# Shaping an antibody against SAV0488

The target is SAV0488, a small UPF0213 family protein from Staphylococcus aureus.

Target sequence: MDSHFVYIVKCSDGSLYTGYAKDVNARVEKHNRGQGAKYTKVRRPVHLVYQEMYETKSEALKREYEIKTYTRQKKLRLIKER

The binder is an antibody Fv that starts as: VH: EVQLVESGGGLVQPGGSLRLSCAASGFTFSSAFMNWVRQAPGKGLEWVGQILNEEYLYTTHYAESVKGRFTISRDDSKNSLYLQMNSLKTEDTAVYYCARMDLLTPSDEDYWGQGTTVTVSS VL: DIVMTQTPLSLSVTPGQPASISCKSSQSLVRENLNSNLNWVLQKPGQSPQRLIYEVSNRDSGVPDRFSGSGSGTDFTLKISRVEAEDVGVYYCMQMGLTHTFGQGTKLEIK

Predicted complex (target, then binder):
């Protein structure tokens, strides 16, 4: 079984960051070590608030793109309706 | 040198169909997100739609004014972008631009073609 | 769809004088990184459009520093500190999201 995740973390300034990973927990730890992304490095700590699982990388990346285009309000609704 | 060259414009009757092409060179076309933007005579710019790359499943998005009538496709082996326009209306009369614009990499340069003219008239 | 509203739709400026163009969006453009995908695009007479500014305030390569963008949320501004003859054309604000939309355009002319 191959698992691909789209996730959202909440940063220290309250901003939301959307990403892709095969192992979300490992990716969040990498963010918190300052080795994840330039955006999150200066906004640590971050914590996971949302994730979705897909069987293929392409499906996950398509969804990641869609979520990245959401306004903050729409992301908050997505997180809440989970 | 980056080039985007549109072709296929012309005169067509209302209700007709037309297929536009855009030939790309000078950048990695297969990785790019590609867009169509139009400009009616004497009017402003209107985004028509986009097509993503293979990694994003060639997903398309359209302006509401053209949804259901226009279809964007691409052929990465030919470095080509296409716009199939069906059920054309007089308000579709415009210069059509092919453009590289990428929401995910905004610091990368945008590229625009010189446009091809579509006239929808009886 | 997000509607982008520009003011003024036309302005005529003496060379060397400043110009200011306002752009308002129908919804907040705040995104995941708190940056707004709000661009400024110029179409000079007889030419294809060209982007000047991306993500509100970042100038593209080769754009003179007399151009500056600012704003947040729903309100954005393009300023030209000293207008030159080469600056004539139509300026559009543009938001990028799942779909993209342009403002109506602001025609800049020299007096």
């Amino acid at each position: 079984m191959d698992s691909h995740f789209v996730y959202i973390v909440k940063c220290s300034d309250g901003s939301l960051y959307t990403g892709y990973a095969k192992d979300v927990n490992a990716r969040v730890e990498k963010h918190n070590r300052g080795q994840g992304a330039k955006y999150t490095k200066v906004r640590r700590p971050v914590h996971l608030v949302y994730q979705e699982m897909y069987e293929t990388k392409s499906e996950a990346l398509k969804r990641e793109y869609e979520i990245k285009t959401y306004t903050r309000q729409k992301k908050l609704r997505l997180i809440k309706e989970r | 040198e980056v080039q985007l060259v549109e072709s296929g414009g012309g005169l067509v009757q209302p209700g007709g169909s037309l297929r536009l092409s855009c030939a790309a060179s000078g950048f990695t076309f297969s990785s790019a997100f590609m867009n169509w933007v139009r400009q009616a005579p004497g009017k402003g710019l209107e985004w028509v739609g986009q097509i993503l790359n293979e990694e994003y499943l060639y997903t398309t998005h359209y302006a509401e004014s053209v949804k259901g009538r226009f279809t964007i496709s691409r052929d990465d082996s030919k470095n080509s972008l296409y716009l199939q326009m069906n059920s054309l209306k007089t308000e579709d009369t415009a210069v059509y631009y092919c453009a590289r614009m990428d929401l995910l990499t905004p610091s990368d340069e945008d590229y625009w073609g010189q446009g091809t003219t579509v006239t929808v008239s009886s | 769809d997000i509607v982008m509203t520009q003011t003024p739709l036309s302005l005529s400026v003496t060379p060397g004088q400043p110009a200011s163009i306002s752009c308002k969006s129908s919804q907040s453009l705040v995104r995941e990184n708190l940056n707004s995908n709000l661009n400024w695009v110029l179409q000079k007479p007889g030419q294809s459009p060209q982007r000047l500014i991306y993500e509100v305030s970042n100038r593209d390569s080769g754009v003179p520093d007399r151009f500056s963008g600012s704003g947040s949320g729903t309100d954005f501004t393009l300023k030209i500190s000293r207008v030159e003859a080469e600056d004539v054309g139509v300026y559009y604000c543009m938001q990028m999201g799942l779909t993209h939309t342009f403002g109506q355009g602001t025609k800049l002319e020299i007096k």

The site spans a mostly helical stretch from S58 to K75, along with Y39, D13 and the strand from G14 to Y17. Target residues have no prefix, while H: and L: mark the binder's heavy and light chains, each numbered sequentially.

Each step mutates the parent, the best design so far. All structures and outcomes come from a computational model, and none has been checked by experiment.

## CDR-L1 and its surroundings

Problem: What does lengthening a polar CDR-L1 side chain with L:S28Q do?

Solution: Predicted binding is about the same, so the parent stays. Serine and glutamine both merely graze T71.

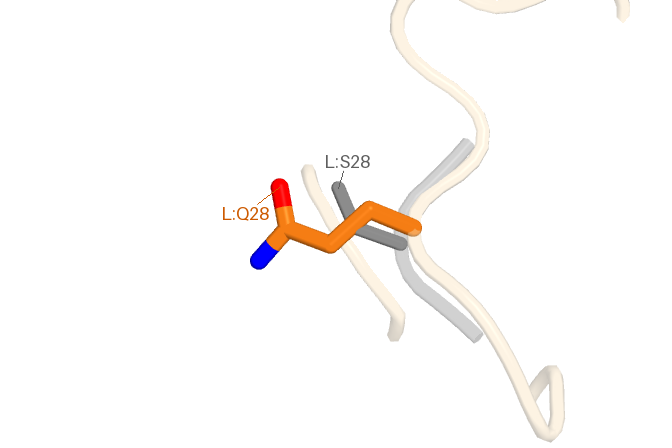
L:S28Q, with the old binder laid onto the new pose, shows the old side chain in gray and the new in orange, with no target residue (blue in close-ups) near enough to draw. These views use one predicted model apiece and draw its polar contacts as dashes; some don't hold up in repeat predictions, and the text doesn't count them.

Problem: How does L:N35K, which adds a positive charge to CDR-L1, fare?

Solution: It is predicted to bind better and becomes the parent. Neither residue holds a steady target contact, but L:V30 and L:L34 now pack against R72, and L:E32 against Y17. The benefit may be indirect, through the loop's shape.

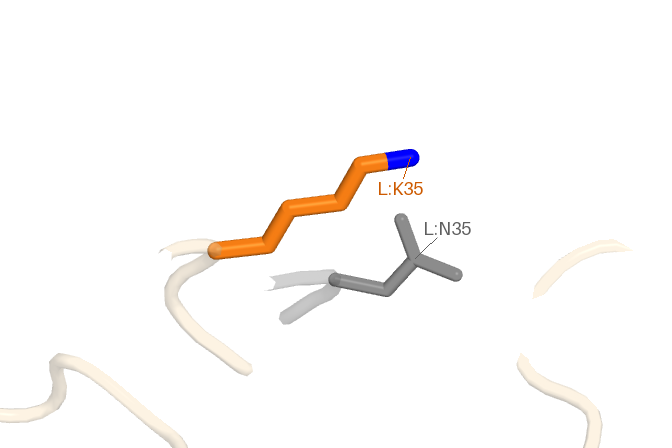
L:N35K, with no target residue near enough to draw.

Problem: What follows when L:R31M removes a charge from the same loop?

Solution: By the model, binding is far more likely, and the mutation is kept. Arginine hydrogen-bonds to the K68 backbone, whereas methionine lies against T69 and T71. A flexible, neutral side chain plausibly suits this patch amid the target's positive charges.

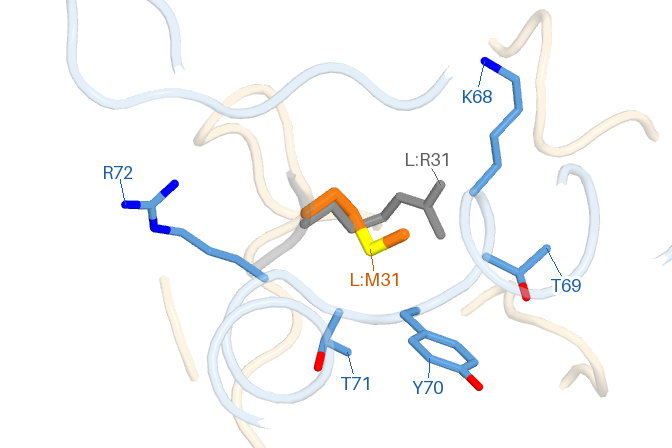
L:R31M beside target residues K68 to R72.

Problem: How does CDR-L1 respond to the large aromatic ring of L:E32W?

Solution: The design is predicted to bind worse and is set aside. Tryptophan keeps the backbone hydrogen bond with L16 and reaches Y39, but gives up glutamate's hydrogen bonds to T18 and salt bridge with K75. The added packing apparently cannot repay that loss.

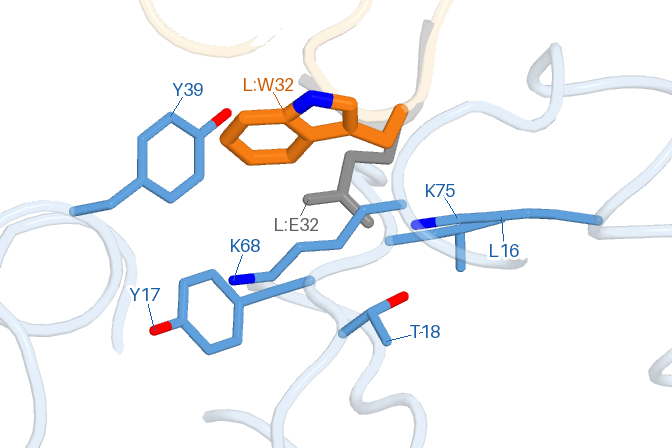
L:E32W among L16, Y17, T18, Y39 and K75.

## The helix face and the strand

Problem: What happens when H:L57S puts a small polar residue in CDR-H2?

Solution: Modelled binding hardly moves, and the parent stays. A hydrogen bond to S58 replaces leucine's packing there, seemingly an even trade.

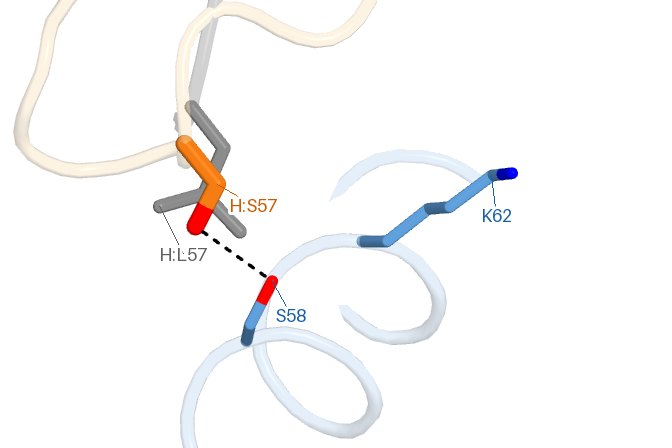
H:L57S near S58 and K62.

Problem: L:E32D shortens the CDR-L1 acid by one carbon. What is the effect?

Solution: Predicted binding is far worse, so glutamate stays. Aspartate retains the K75 salt bridge and the L16 backbone bond, yet loses Y17 and T18. This suggests that reach matters even when charge is preserved.

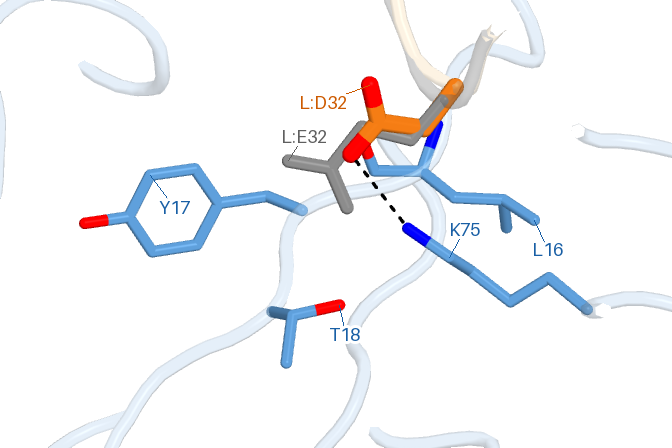
L:E32D with L16, Y17, T18 and K75.

Problem: What comes of adding a ring to CDR-H2 with H:L52Y?

Solution: The model rates binding far less likely, and the mutation is dropped. Leucine rests against Y65, while the mutant cannot be placed on the target with confidence. Crowding is possible, but there are no reliable contacts to show it.

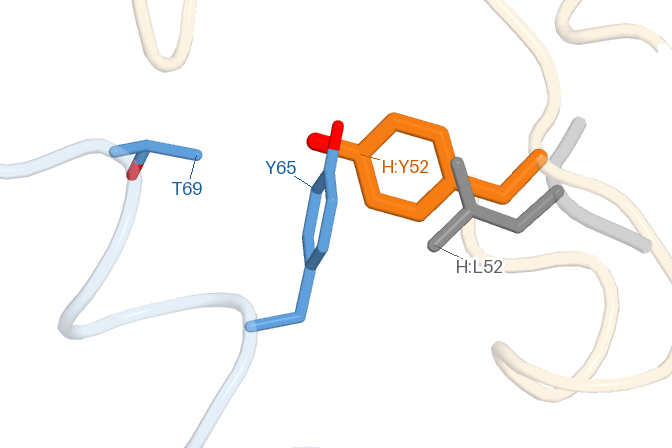
H:L52Y near Y65 and T69.

Problem: How does H:L57W, also in CDR-H2, compare with the parent?

Solution: It is predicted to bind worse, so leucine remains. Both side chains pack against S58, so the extra bulk finds no new partner. The contacts do not explain the decline.

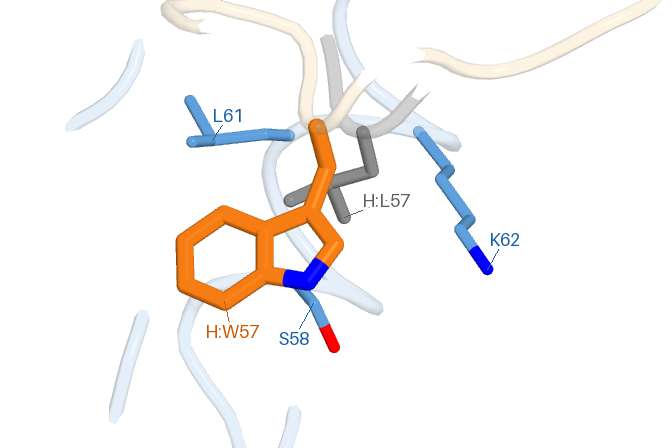
H:L57W beside S58, L61 and K62.

Problem: What if H:Q50F exchanges a CDR-H2 amide for a nonpolar ring?

Solution: Binding is less likely by the model, and glutamine stays. Its hydrogen bond to Y65 gives way to packing, and framework residue H:H61 loses its own Y65 contact. A polar partner may suit this side of the tyrosine better.

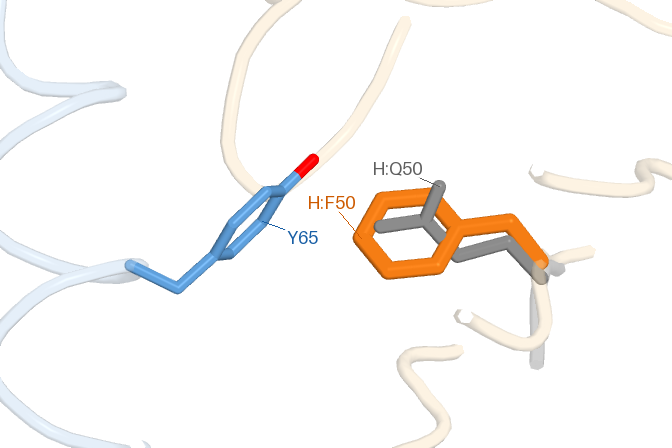
H:Q50F next to Y65.

## The light-chain loops

Problem: What does trimming a CDR-L1 side chain with L:M31A do?

Solution: The design is predicted to bind worse, and methionine stays. Alanine only brushes R72 and loses the packing on T69 and T71. Methionine therefore seems to offer more than the absence of a charge.

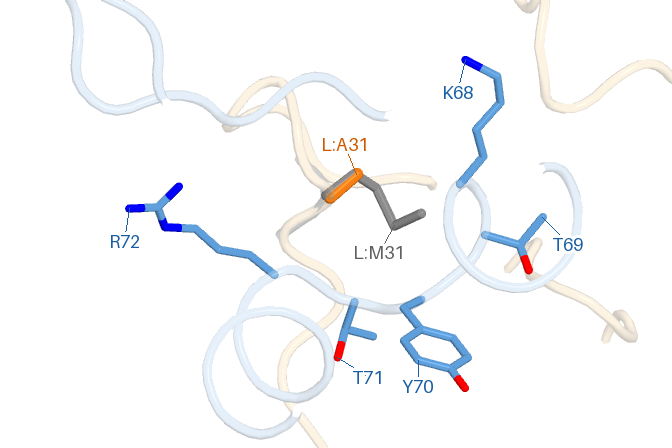
L:M31A beside K68 to R72.

Problem: Next door, L:V30L adds a carbon. How does it fare?

Solution: Predicted binding is worse, so valine remains. Leucine preserves the backbone hydrogen bond with R72 but loses the packing there, and the backbone pairing of L:E32 with L16 also goes. Valine's compact shape may help seat the loop.

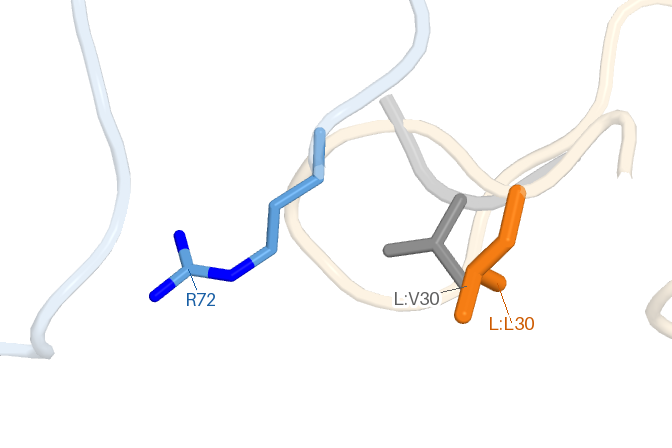
L:V30L next to R72.

Problem: What results when L:L34Y brings a ring and a hydroxyl to CDR-L1?

Solution: It is far less likely to bind, by the model, and is discarded. Tyrosine keeps leucine's contacts with S15 and R72, adding hydrogen bonds to R72 and the D13 and G14 backbones. However, packing is lost between L:V30 and R72, L:M31 and T71, and L:E32 and Y17. One residue's gains seem to come at its neighbors' expense.

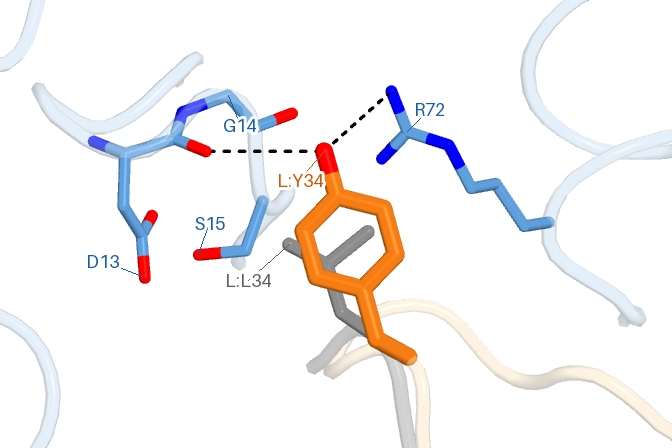
L:L34Y among D13, G14, S15 and R72.

Problem: What is the effect of removing a CDR-L3 side chain with L:L98G?

Solution: The prediction is essentially unchanged, and the parent stays. Leucine packs against Y65 and E66, while glycine just skims T69, so that packing appears dispensable.

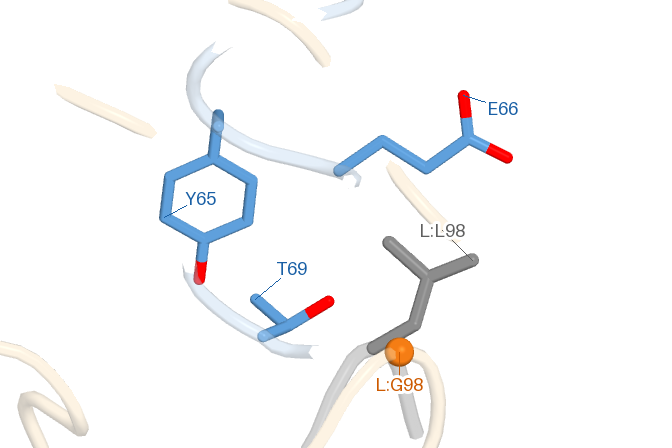
L:L98G near Y65, E66 and T69.

Problem: How does the polar-to-aromatic mutation L:N33F in CDR-L1 turn out?

Solution: It is predicted to bind far worse and is dropped. Asparagine lies against Y39, but the mutant yields no trustworthy arrangement with the target, leaving the cause unclear.

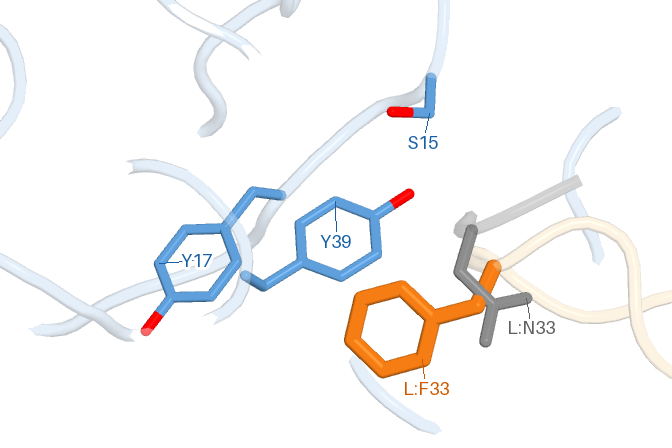
L:N33F with S15, Y17 and Y39.

## Across CDR-H2, CDR-H3 and CDR-L1

Problem: What happens when H:L57I in CDR-H2 joins L:M31R and L:E32D in CDR-L1?

Solution: The model makes binding less likely, so the parent stays. Isoleucine adds L61 and K62 to the S58 contact, but arginine leaves T69 and T71, and aspartate loses Y17 and T18. Both light-chain residues are disfavored in single comparisons, while isoleucine's share is not isolated.

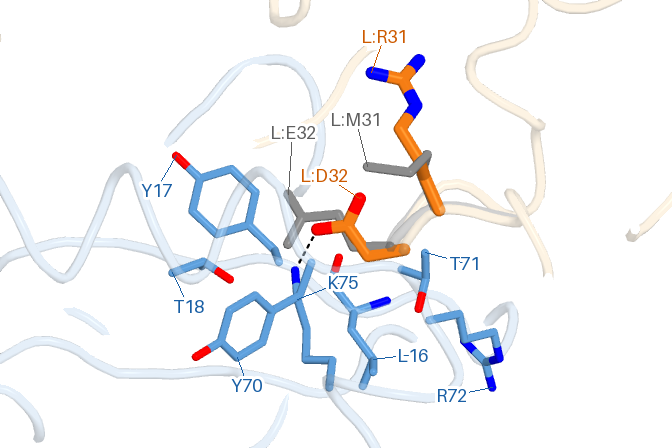
L:E32D and L:M31R near L16 to T18, Y70 to R72, and K75.

Problem: How does H:E109P in CDR-H3 fare together with L:V30L and L:M31H in CDR-L1?

Solution: The trio is predicted to bind worse and is set aside. Neither H:E109 nor the proline steadily touches the target. Histidine keeps T69 and T71 and hydrogen-bonds to the Y70 backbone, while leucine again loses the R72 packing. L:V30L may contribute, given its result alone.

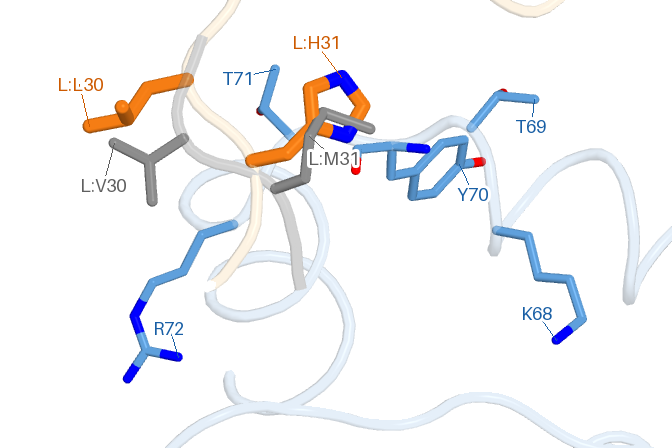
L:M31H and L:V30L beside K68 to R72.

Problem: What does a long, positive side chain do in CDR-H2, as in H:T59R?

Solution: Predicted binding worsens, and threonine stays. Threonine scarcely reaches K62, whereas arginine packs against it and hydrogen-bonds to S58. Placing like charges together may outweigh those gains.

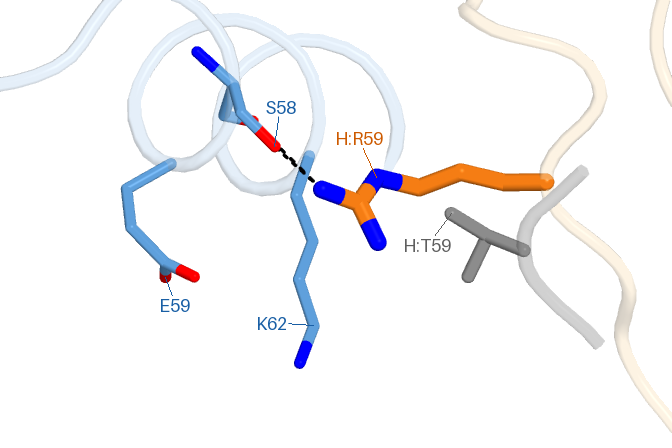
H:T59R with target residues S58, E59 and K62.

Problem: What about adding acids through H:T59E in CDR-H2 and L:S28E and L:M31E in CDR-L1?

Solution: By the model, binding is far less likely, and none is kept. The glutamates touch K62, T71 and R72, respectively, but methionine's packing disappears, as do the backbone bonds from L:V30 to R72 and L:E32 to L16. CDR-L1 seems to be unseated, though no single mutation can be blamed.

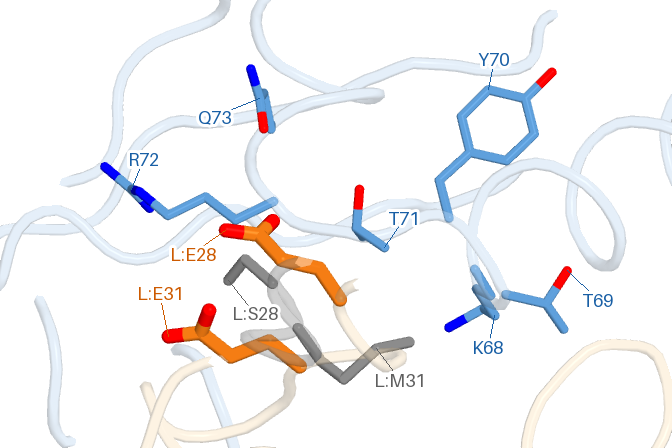
L:M31E and L:S28E along K68 to Q73.

Problem: What do the aromatic mutations H:E55Y and H:T59W in CDR-H2 do alongside L:E32W in CDR-L1?

Solution: The design is predicted to bind slightly better and becomes the parent. Where the old residues make only glancing contact, H:Y55 packs against L61, and H:W59 against K62, Y65 and E66. L:W32 again trades the T18 bonds and K75 salt bridge for Y39 packing. Since L:E32W alone is unfavorable, the heavy-chain pair probably compensates, although their effects cannot be separated.

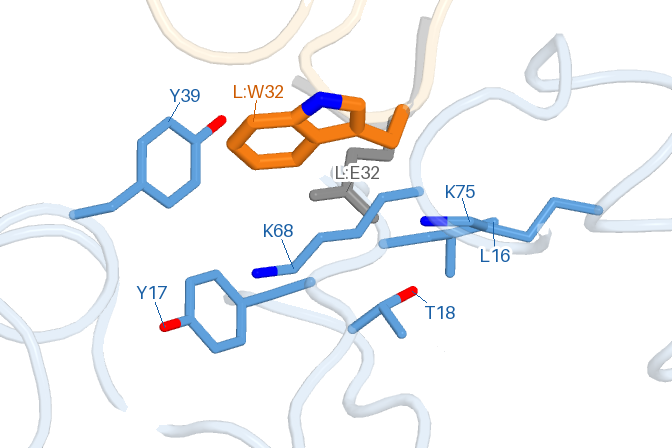
L:E32W among L16, Y17, T18, Y39 and K75.

## The whole interface

The best design carries L:N35K, L:R31M, L:E32W, H:E55Y and H:T59W. It is predicted to bind far better than the start, with a confidently modelled interface.

Final sequence: VH: EVQLVESGGGLVQPGGSLRLSCAASGFTFSSAFMNWVRQAPGKGLEWVGQILNEYYLYWTHYAESVKGRFTISRDDSKNSLYLQMNSLKTEDTAVYYCARMDLLTPSDEDYWGQGTTVTVSS VL: DIVMTQTPLSLSVTPGQPASISCKSSQSLVMWNLKSNLNWVLQKPGQSPQRLIYEVSNRDSGVPDRFSGSGSGTDFTLKISRVEAEDVGVYYCMQMGLTHTFGQGTKLEIK

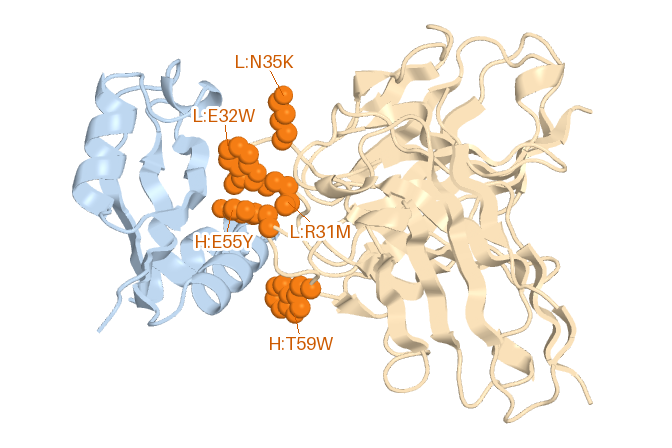
The final complex, with the target in pale blue, the binder in pale orange and side chains that differ from the start as orange spheres.

The predictions favor a CDR-L1 whose backbone pairs with R72 and L16. Its preferred side chains are compact L:V30, flexible and neutral L:M31 against T69 and T71, small polar L:N33, aliphatic L:L34 and, perhaps indirectly, L:K35. At L:32, glutamate does best in single comparisons, and tryptophan is carried forward only in combination.

On the helix face, the model favors surrounding Y65 with nonpolar residues such as H:F33, H:L52 and H:L104 while keeping H:Q50 polar. Aromatics at H:55 and H:59 appear useful together, covering L61 to E66. Glutamine at L:28, serine at H:57 and glycine at L:98 are tolerated.

The predictions argue against the rings tried at H:50, H:52, H:57, L:33 and L:34, arginine at H:59 or L:31, and shortening L:31 or L:32. They also warn against gaining new contacts at the cost of those that seat CDR-L1.